Fitting an antibody to the helical face of a DUF1330 protein

The site on this DUF1330 domain-containing protein from Campylobacterales mixes oily side chains with acids and bases on a mostly helical surface. A binder has to cover the oily parts while giving nearby polar groups a partner or leaving them in water.

Target: MEKYTVVIEGTFNDNKMQSEEFAQYSKRSNANGEAHGGIVKNKFMIEGNLTQSNTPHFVILIEFPSKDAAKKAFSSEEYLSIIYLRDIIFKDVKILLPK

Starting antibody Fv: VH: EVKLVESGGGLVQPGGSLKLSCAASGITVSSNYMSWVRQTPEKRLEWVAYIVPDSDITYYPDTVKGRFTISRDNAKNSLYLQMSSLRSEDTAMYYCARRLYPTKYNYYIDVWGAGTTVTVSS VL: DIQMTQSPSSLSASLGGKVTITCKASQDISNVLAWYQHKPGKGPRLLIQYANKLQPDIPSRFTGSGSGRDYSFSISNLEPEDIAIYYCLQRFNGLTFGGGTQLEIK

Predicted starting complex, target first:
């Protein structure tokens, strides 16, 4: 099976980067990702946008052992259980599946 | 209007097999988290399977893993539960259900069918 | 696994009265708790989400409250149609139903 990279981009709600909700989401999402073989390959905090359109605050690349492992990581009961935190802390988030 | 209609229940001997069906209208089975939940004779509710939208990814609790298989047929807009190696403790009313994708506003199973009864006995 | 202890397992009350059902979680579930009504021959019906948020088209005589590990569900002005089994459900981590409470009306 070929390794598979997921692209995550997102924007925080005001004052949520240092929130307890973000701390809990980060802890549980990282543990869940690792349980599915996910490895963070790149993490970019975004300074600006050369087109001046919608600019995410961050972009994260996570490599998984397979596309199925990536899909399982974001559909497991553990992950589904923390999506309410994700919705509280992020104004926008996309978990993108490259071709 | 969303409707989920289960069928295929019946009486079966231990070790036997049975396939449950759920016909859906008002929602698209392939684009939703779909689940089977059972109610035991003791009135406990337990989930027994769910399937991820637009995929073949499925989940089961340990109590049924390896014996039950959830699947769907997109052309018929239907959900299935194949049960094998049935045991007396699998006796229950089986419900077809939709799990909502979680948000801070909605986080639960919102639509249920009326159920179909499975009885496993000698 | 988060266990949900629902009490009482059954209760009986008079028309027009009020009843209260409780669920205790084995750990803090941060209000990620729902209440369901289940009548014979029908599927369970969602009444309340997030401990206290009433679903559309559910009468306001159904209420939910609580926080942390301890949650309550009440029905006031009891009507004959309220005869059912009631369940709590947590989805804070995993998915666990309470054991159910059979409501009878005398």
């Amino acid at each position: 099976m070929e390794k598979y990279t997921v692209v995550i981009e997102g924007t925080f709600n005001d004052n949520k980067m240092q929130s307890e909700e973000f701390a809990q989401y980060s802890k549980r999402s990282n543990a869940n990702g690792e349980a599915h073989g996910g490895i963070v390959k790149n993490k970019f905090m975004i300074e600006g946008n050369l087109t001046q359109s919608n600019t995410p605050h961050f972009v994260i690349l996570i490599e998984f052992p397979s596309k199925d492992a990536a899909k399982k990581a974001f559909s497991s009961e553990e992950y589904l259980s923390i999506i309410y935190l994700r919705d509280i802390i992020f104004k926008d988030v996309k978990i993108l599946l490259p071709k | 209007e969303v409707k989920l209609v289960e069928s295929g229940g019946g009486l079966v001997q231990p070790g036997g097999s049975l396939k449950l069906s759920c016909a859906a209208s008002g929602i698209t089975v392939s684009s939703n988290y779909m689940s089977w939940v059972r109610q035991t004779p003791e009135k406990r509710l337990e989930w027994v399977a769910y399937i991820v939208p637009d995929s073949d990814i499925t989940y089961y609790p340990d109590t049924v893993k390896g014996r039950f298989t959830i699947s769907r047929d997109n052309a018929k807009n239907s959900l299935y539960l194949q049960m094998s190696s049935l045991r007396s403790e699998d006796t229950a009313m089986y419900y077809c259900a939709r799990r909502l994708y979680p948000t801070k506003y909605n986080y639960y199973i919102d639509v249920w069918g009326a159920g179909t009864t499975v009885t496993v006995s000698s | 696994d988060i266990q949900m202890t629902q009490s009482p397992s059954s209760l009986s009350a008079s028309l027009g009265g009020k009843v209260t059902i409780t669920c205790k979680a084995s750990q803090d579930i941060s209000n990620v708790l729902a209440w369901y009504q289940h009548k014979p021959g029908k599927g369970p019906r969602l009444l309340i989400q997030y401990a206290n948020k009433l679903q559309p088209d559910i009468p306001s005589r159904f209420t939910g409250s609580g926080s942390g590990r301890d949650y309550s569900f009440s029905i006031s002005n009891l009507e004959p149609e309220d005869i059912a089994i009631y369940y709590c459900l947590q989805r804070f981590n995993g998915l666990t139903f309470g054991g159910g409470t059979q409501l009878e009306i005398k």

All structures and binding effects here come from computation, and none has been measured. Numbering is sequential along each chain. Binder residues carry VH or VL, and all others belong to the target. Each step alters the baseline, the best design so far.

Step 1. Problem: Is a variant with VH Y33R, P102N and Y107G predicted to bind more tightly than the baseline? Solution: No, predicted binding is weaker, with no reliable pose. In the baseline, VH Y33 in CDR-H1 rests on target L80, while in CDR-H3, VH P102 covers L80 and I83 and VH Y107 meets Y84. Stripping three rings from this oily patch probably costs packing.

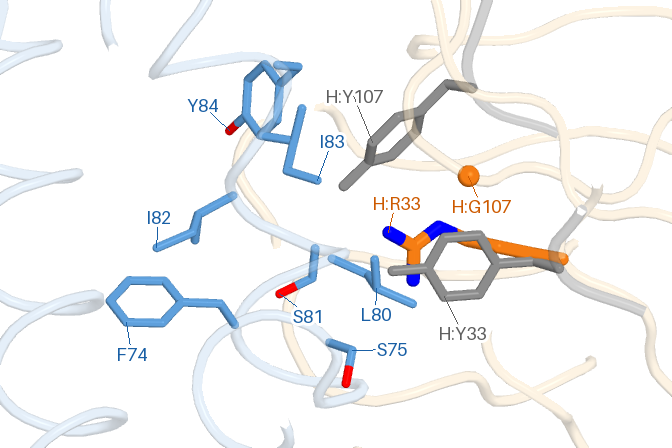
VH Y33R and Y107G near target L80 and Y84, with old side chains gray, new ones orange and target residues blue. These views use one predicted model apiece and draw its polar contacts as dashes; the discussion ignores those that don't recur across predictions.

Step 2. Problem: Do VH Y50L and T103F strengthen predicted binding? Solution: No, it gets weaker, and the pose is uncertain. VH Y50 in CDR-H2 hydrogen-bonds to the backbone of target S75 and E77 and leans on L80. Leucine has no hydroxyl for those bonds. Phenylalanine also adds bulk where VH T103 only grazes Y84 and D87, so either could be responsible.

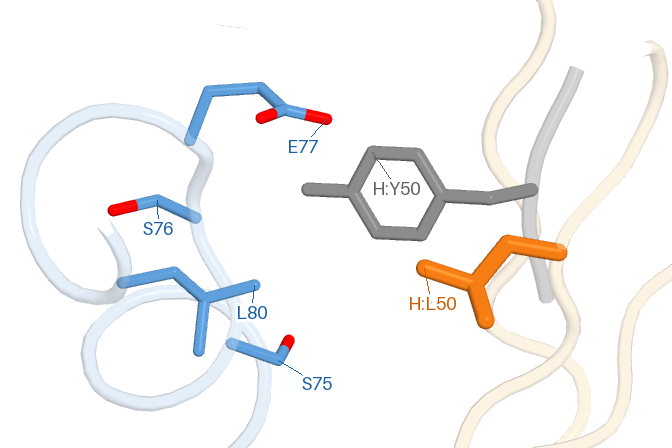
VH Y50L beside target S75, E77 and L80.

Step 3. Problem: Would I regret ordering VH Y50K and T103R with VL L95I? Solution: Probably; predicted binding worsens and no dependable pose emerges. Lysine might seem suited to acidic target E77, but a flexible chain is likely a poor substitute for a ring holding a hydroxyl in place. The other two positions originally just skim the target, VH T103 at Y84 and D87, and VL L95 at E77.

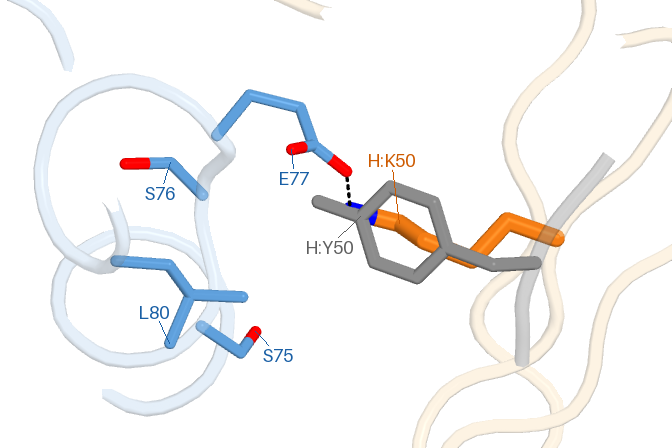
VH Y50K beside target S75, E77 and L80.

Step 4. Problem: Would VH V52M and Y107K leave predicted binding unaffected? Solution: No, it drops, and the binder's placement is unclear. Compact VH V52 sits against target S75, where methionine may be too long. Lysine gives up the aromatic contact between VH Y107 and Y84, though the two effects cannot be separated.

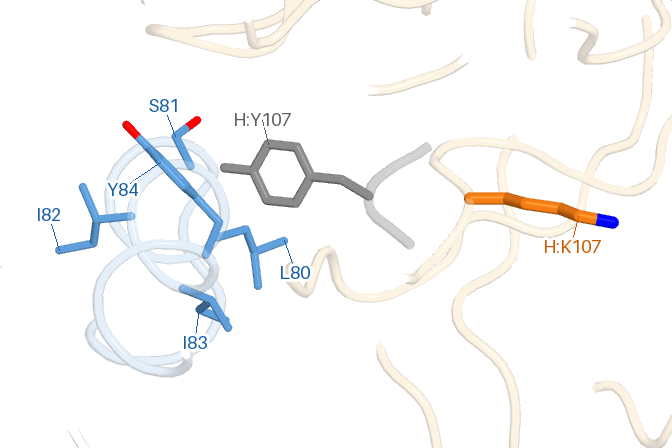
VH Y107K near target Y84, with the variant laid onto the baseline pose.

Step 5. Problem: Is the VH Y50W and Y101F variant worth pursuing? Solution: No, it is predicted to bind worse, without a trustworthy pose. Both positions stay aromatic but lose a hydroxyl. At VH Y50 that group can bond to the target backbone, and VH Y101 pairs packing on I83 with a hydrogen bond to R86. A ring alone may be insufficient, or tryptophan too large.

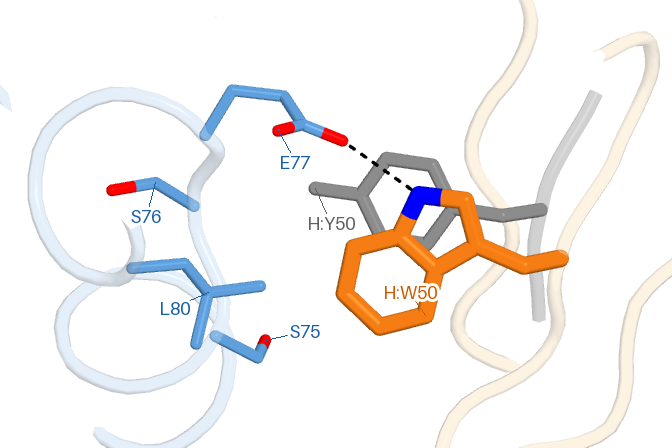
VH Y50W beside target S75, E77 and L80.

Step 6. Problem: Is predicted binding diminished by VH T103S and VL N93R? Solution: No, it is enhanced, and this becomes the baseline. VL N93 in CDR-L3 only brushes target R28, E78 and S81, whereas arginine forms a salt bridge with E78. That plausibly outweighs its closeness to positively charged R28. VH S103 keeps threonine's faint contact with Y84 and D87.

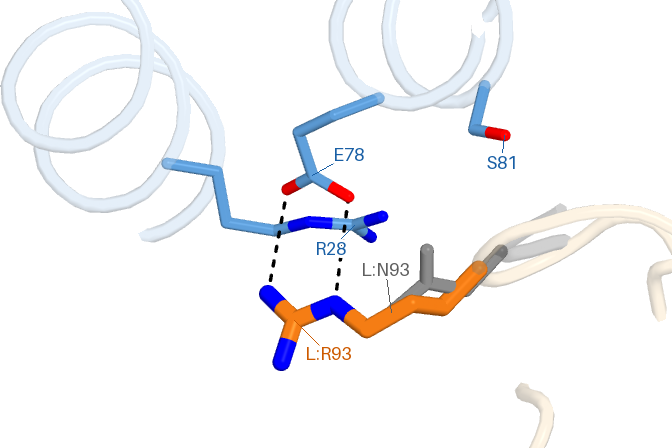
VL N93R among target R28, E78 and S81.

Step 7. Problem: Is a variant with VH Y108G and VL R91N predicted to bind more tightly? Solution: Yes, it is, and both carry forward. VL R91 has a salt bridge to target E77 and a backbone hydrogen bond to S81, yet asparagine hardly reaches either. VH position 108 makes no lasting contact before or after. Elsewhere, VH Y33 gains packing on S75, and VL F92 takes over from VL Y50 on Y84. Smaller side chains may let the loops settle differently, but the contacts give no clear explanation.

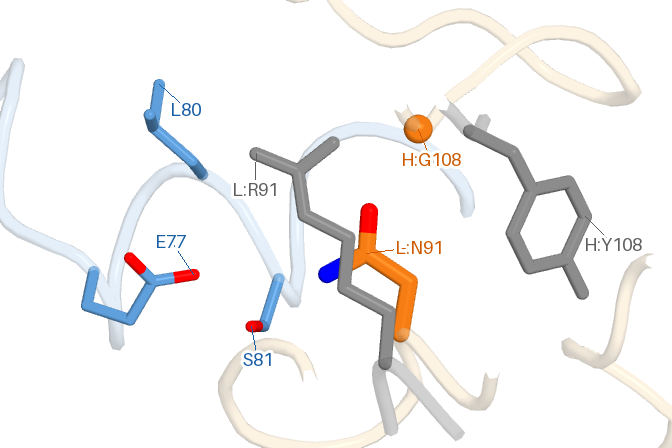
VL R91N and VH Y108G, with target E77, L80 and S81.

Step 8. Problem: Do VH Y33S and VL N91Q strengthen predicted binding? Solution: No, it gets much weaker, and no convincing pose remains. Serine is probably too small to replace the VH Y33 ring against target S75 and L80. Glutamine also lengthens a side chain lying at the edge of E77 and S81, and may share the blame.

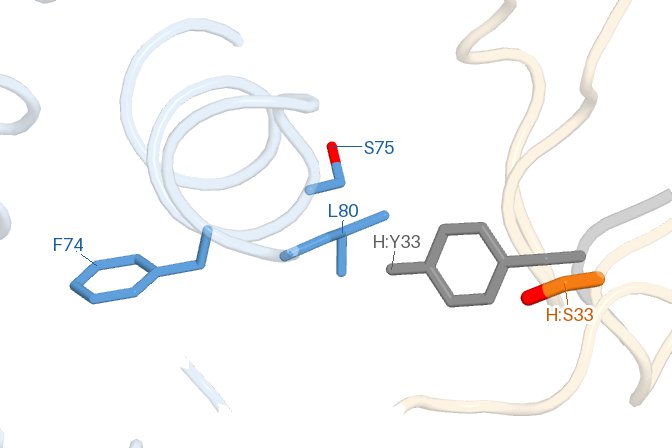
VH Y33S near target F74, S75 and L80.

Step 9. Problem: Would I regret ordering VH Y101F with VL R93K? Solution: Probably; predicted binding is far worse. VH F101 loses both the hydrogen bond to target R86 and the packing on I83. VL K93 stays positive but loses the E78 salt bridge and merely grazes S81. VH Y33 also leaves S75, while VL S30 picks up Y84. Even conservative replacements can apparently sacrifice the precise geometry a contact needs.

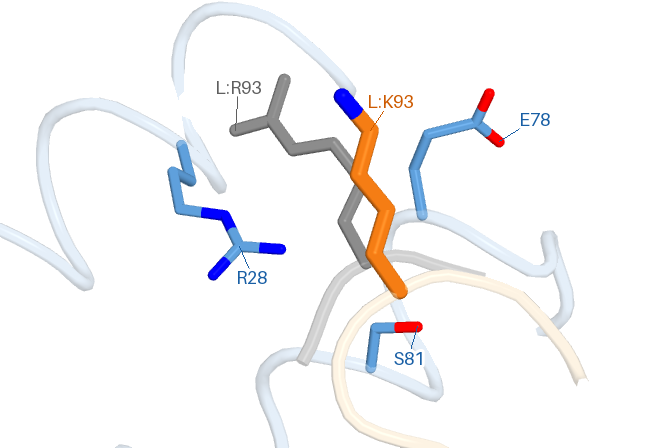
VL R93K among target R28, E78 and S81.

Step 10. Problem: Would VH I57L and VL R93K leave predicted binding unaffected? Solution: No, it falls sharply, with the pose unresolved. VH I57 in CDR-H2 lies against target K71 and K72, whose long carbon chains offer a greasy surface. Leucine branches differently and may fit less well. However, the recurring lysine again removes the arginine that pairs with E78, so leucine's own effect is unknown.

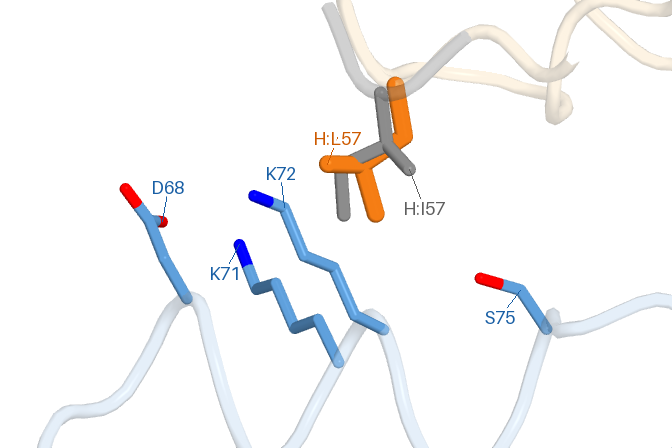
VH I57L near target K71 and K72.

Step 11. Problem: Is the variant with VH Y50V, VH P102R and VL V32I worth pursuing? Solution: No, it is predicted to bind far worse and has no settled pose. Valine cannot make the VH Y50 hydrogen bonds, and arginine brings charge to where proline covers target L80 and I83. Those seem likelier causes than enlarging VL V32, the CDR-L1 contact with Y84.

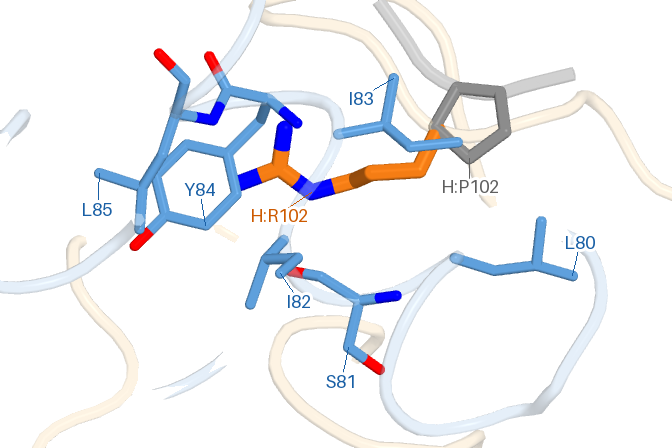
VH P102R near target L80 and I83, with the variant laid onto the baseline pose.

Step 12. Problem: Is predicted binding diminished by VH S103M and VL L95Q? Solution: Yes, it is diminished. VH M103 keeps a slight contact with target D87 but loses serine's with Y84. VL Q95 skims E77 just as leucine does. Such small contact changes leave the decline unexplained.

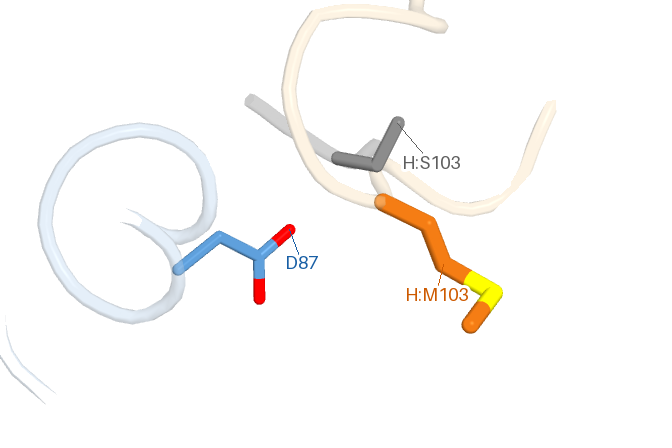
VH S103M beside target D87.

Step 13. Problem: Is a variant with VH I57V, VH Y101H and VL G94N predicted to bind more tightly? Solution: No, predicted binding is much weaker, and the pose is doubtful. Valine offers less surface to target K71 and K72, and histidine may fall short of R86. VL G94 hydrogen-bonds to S81 through its backbone, an approach that an added side chain could obstruct.

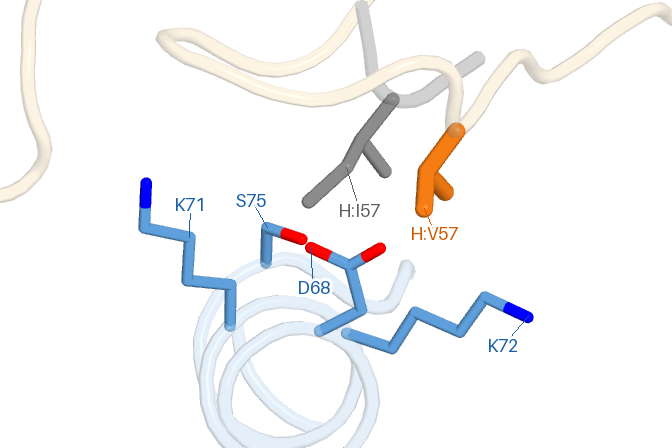
VH I57V near target K71 and K72.

Step 14. Problem: Do VL Y50R, K53R and L95M strengthen predicted binding? Solution: Yes, and all three join the baseline. VL Y50 in CDR-L2 has no stable contact by now, but arginine there packs against target Y84, while VL F92 loses that contact. Arginine's flat, charged tip suits aromatic rings, which may explain the gain. VL position 53 stays clear of the target, and VL M95 still only brushes E77.

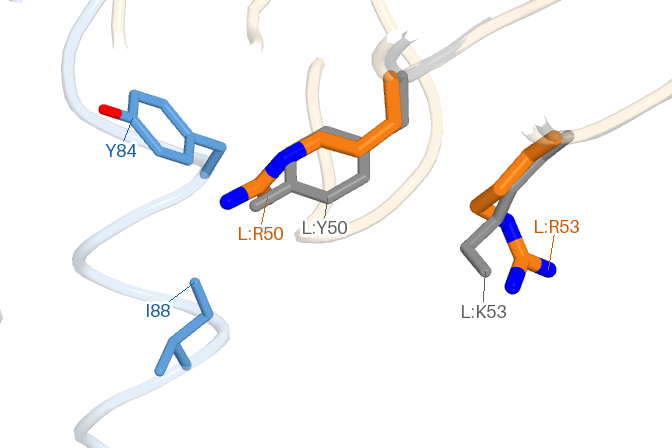
VL Y50R and K53R, with target Y84 and I88.

Step 15. Problem: Would I regret ordering VH Y50A and Y59L? Solution: Probably; predicted binding is far worse, with no credible pose. VH Y59 hydrogen-bonds to target S75 and the backbone of K72 and S76, and packs on both serines. VH Y50 bonds to the S75 and E77 backbone and packs on E77 and L80. Neither new side chain can hydrogen-bond, so this CDR-H2 network is probably lost.

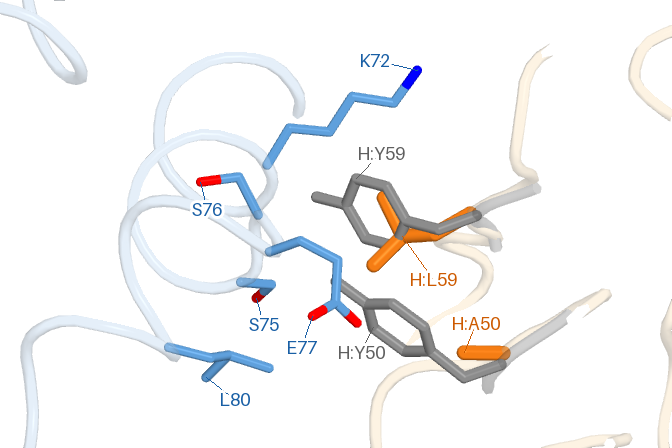
VH Y59L and Y50A along target K72, S75, S76, E77 and L80.

Step 16. Problem: Would VH Y107F and I109M leave predicted binding unaffected? Solution: No, it rises, and both are kept. Neither CDR-H3 position holds a steady target contact before or after, as VH Y107 has already lost its grip on Y84. The effect is presumably indirect. VL N91 gains hydrogen bonds to E77 and S81, and VL F92 returns to Y84, although VH Y33 loses packing on S75 and VH K104 on D87.

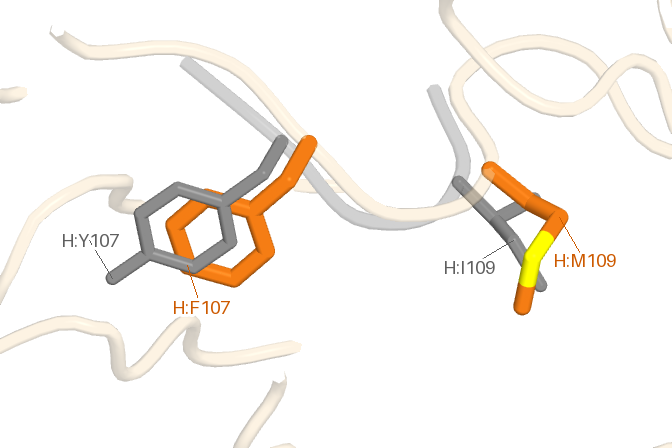
VH Y107F and I109M, with no target residue close enough to be drawn.

The best design is the one from step 16, with a confidently modelled interface and much better predicted binding than the start. It carries VH T103S, Y107F, Y108G and I109M, plus VL Y50R, K53R, R91N, N93R and L95M.

Final design: VH: EVKLVESGGGLVQPGGSLKLSCAASGITVSSNYMSWVRQTPEKRLEWVAYIVPDSDITYYPDTVKGRFTISRDNAKNSLYLQMSSLRSEDTAMYYCARRLYPSKYNFGMDVWGAGTTVTVSS VL: DIQMTQSPSSLSASLGGKVTITCKASQDISNVLAWYQHKPGKGPRLLIQRANRLQPDIPSRFTGSGSGRDYSFSISNLEPEDIAIYYCLQNFRGMTFGGGTQLEIK

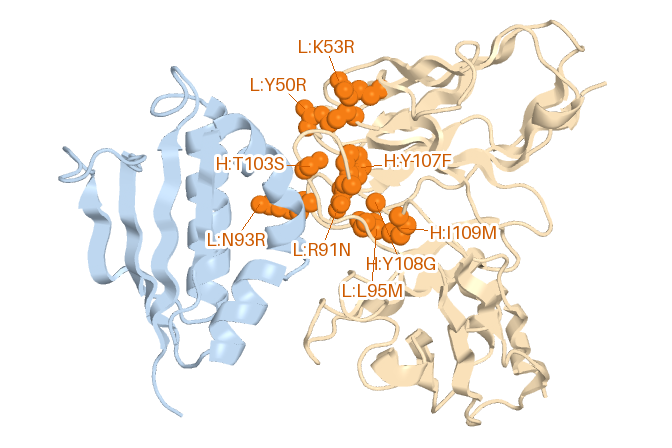
The final complex, with the target pale blue, the binder pale orange and side chains that differ from the start as orange spheres.

So what does this target want? The predictions favor tyrosines at VH 50, 59 and 101, combining packing with hydrogen bonds to the target's K72 to E77 stretch and R86. They favor VH Y33 and P102 over the oily L80 and I83 patch, and compact VH V52 and I57 against S75, K71 and K72. VH R99 supplies a salt bridge to E77, and the VH K104 backbone bonds to D87.

On the light chain, they favor VL R93 for target E78, small polar VL N91 for E77 and S81, and VL G94 close to S81. VL V32, R50 and F92 surround Y84.

Since replacements always come in groups, individual roles remain inferences. Still, the predictions argue against removing the anchoring tyrosines, adding bulk at VH 103 or treating lysine as equivalent to VL R93. They favor preserving the heavy-chain core and adjusting the lightly engaged positions around it.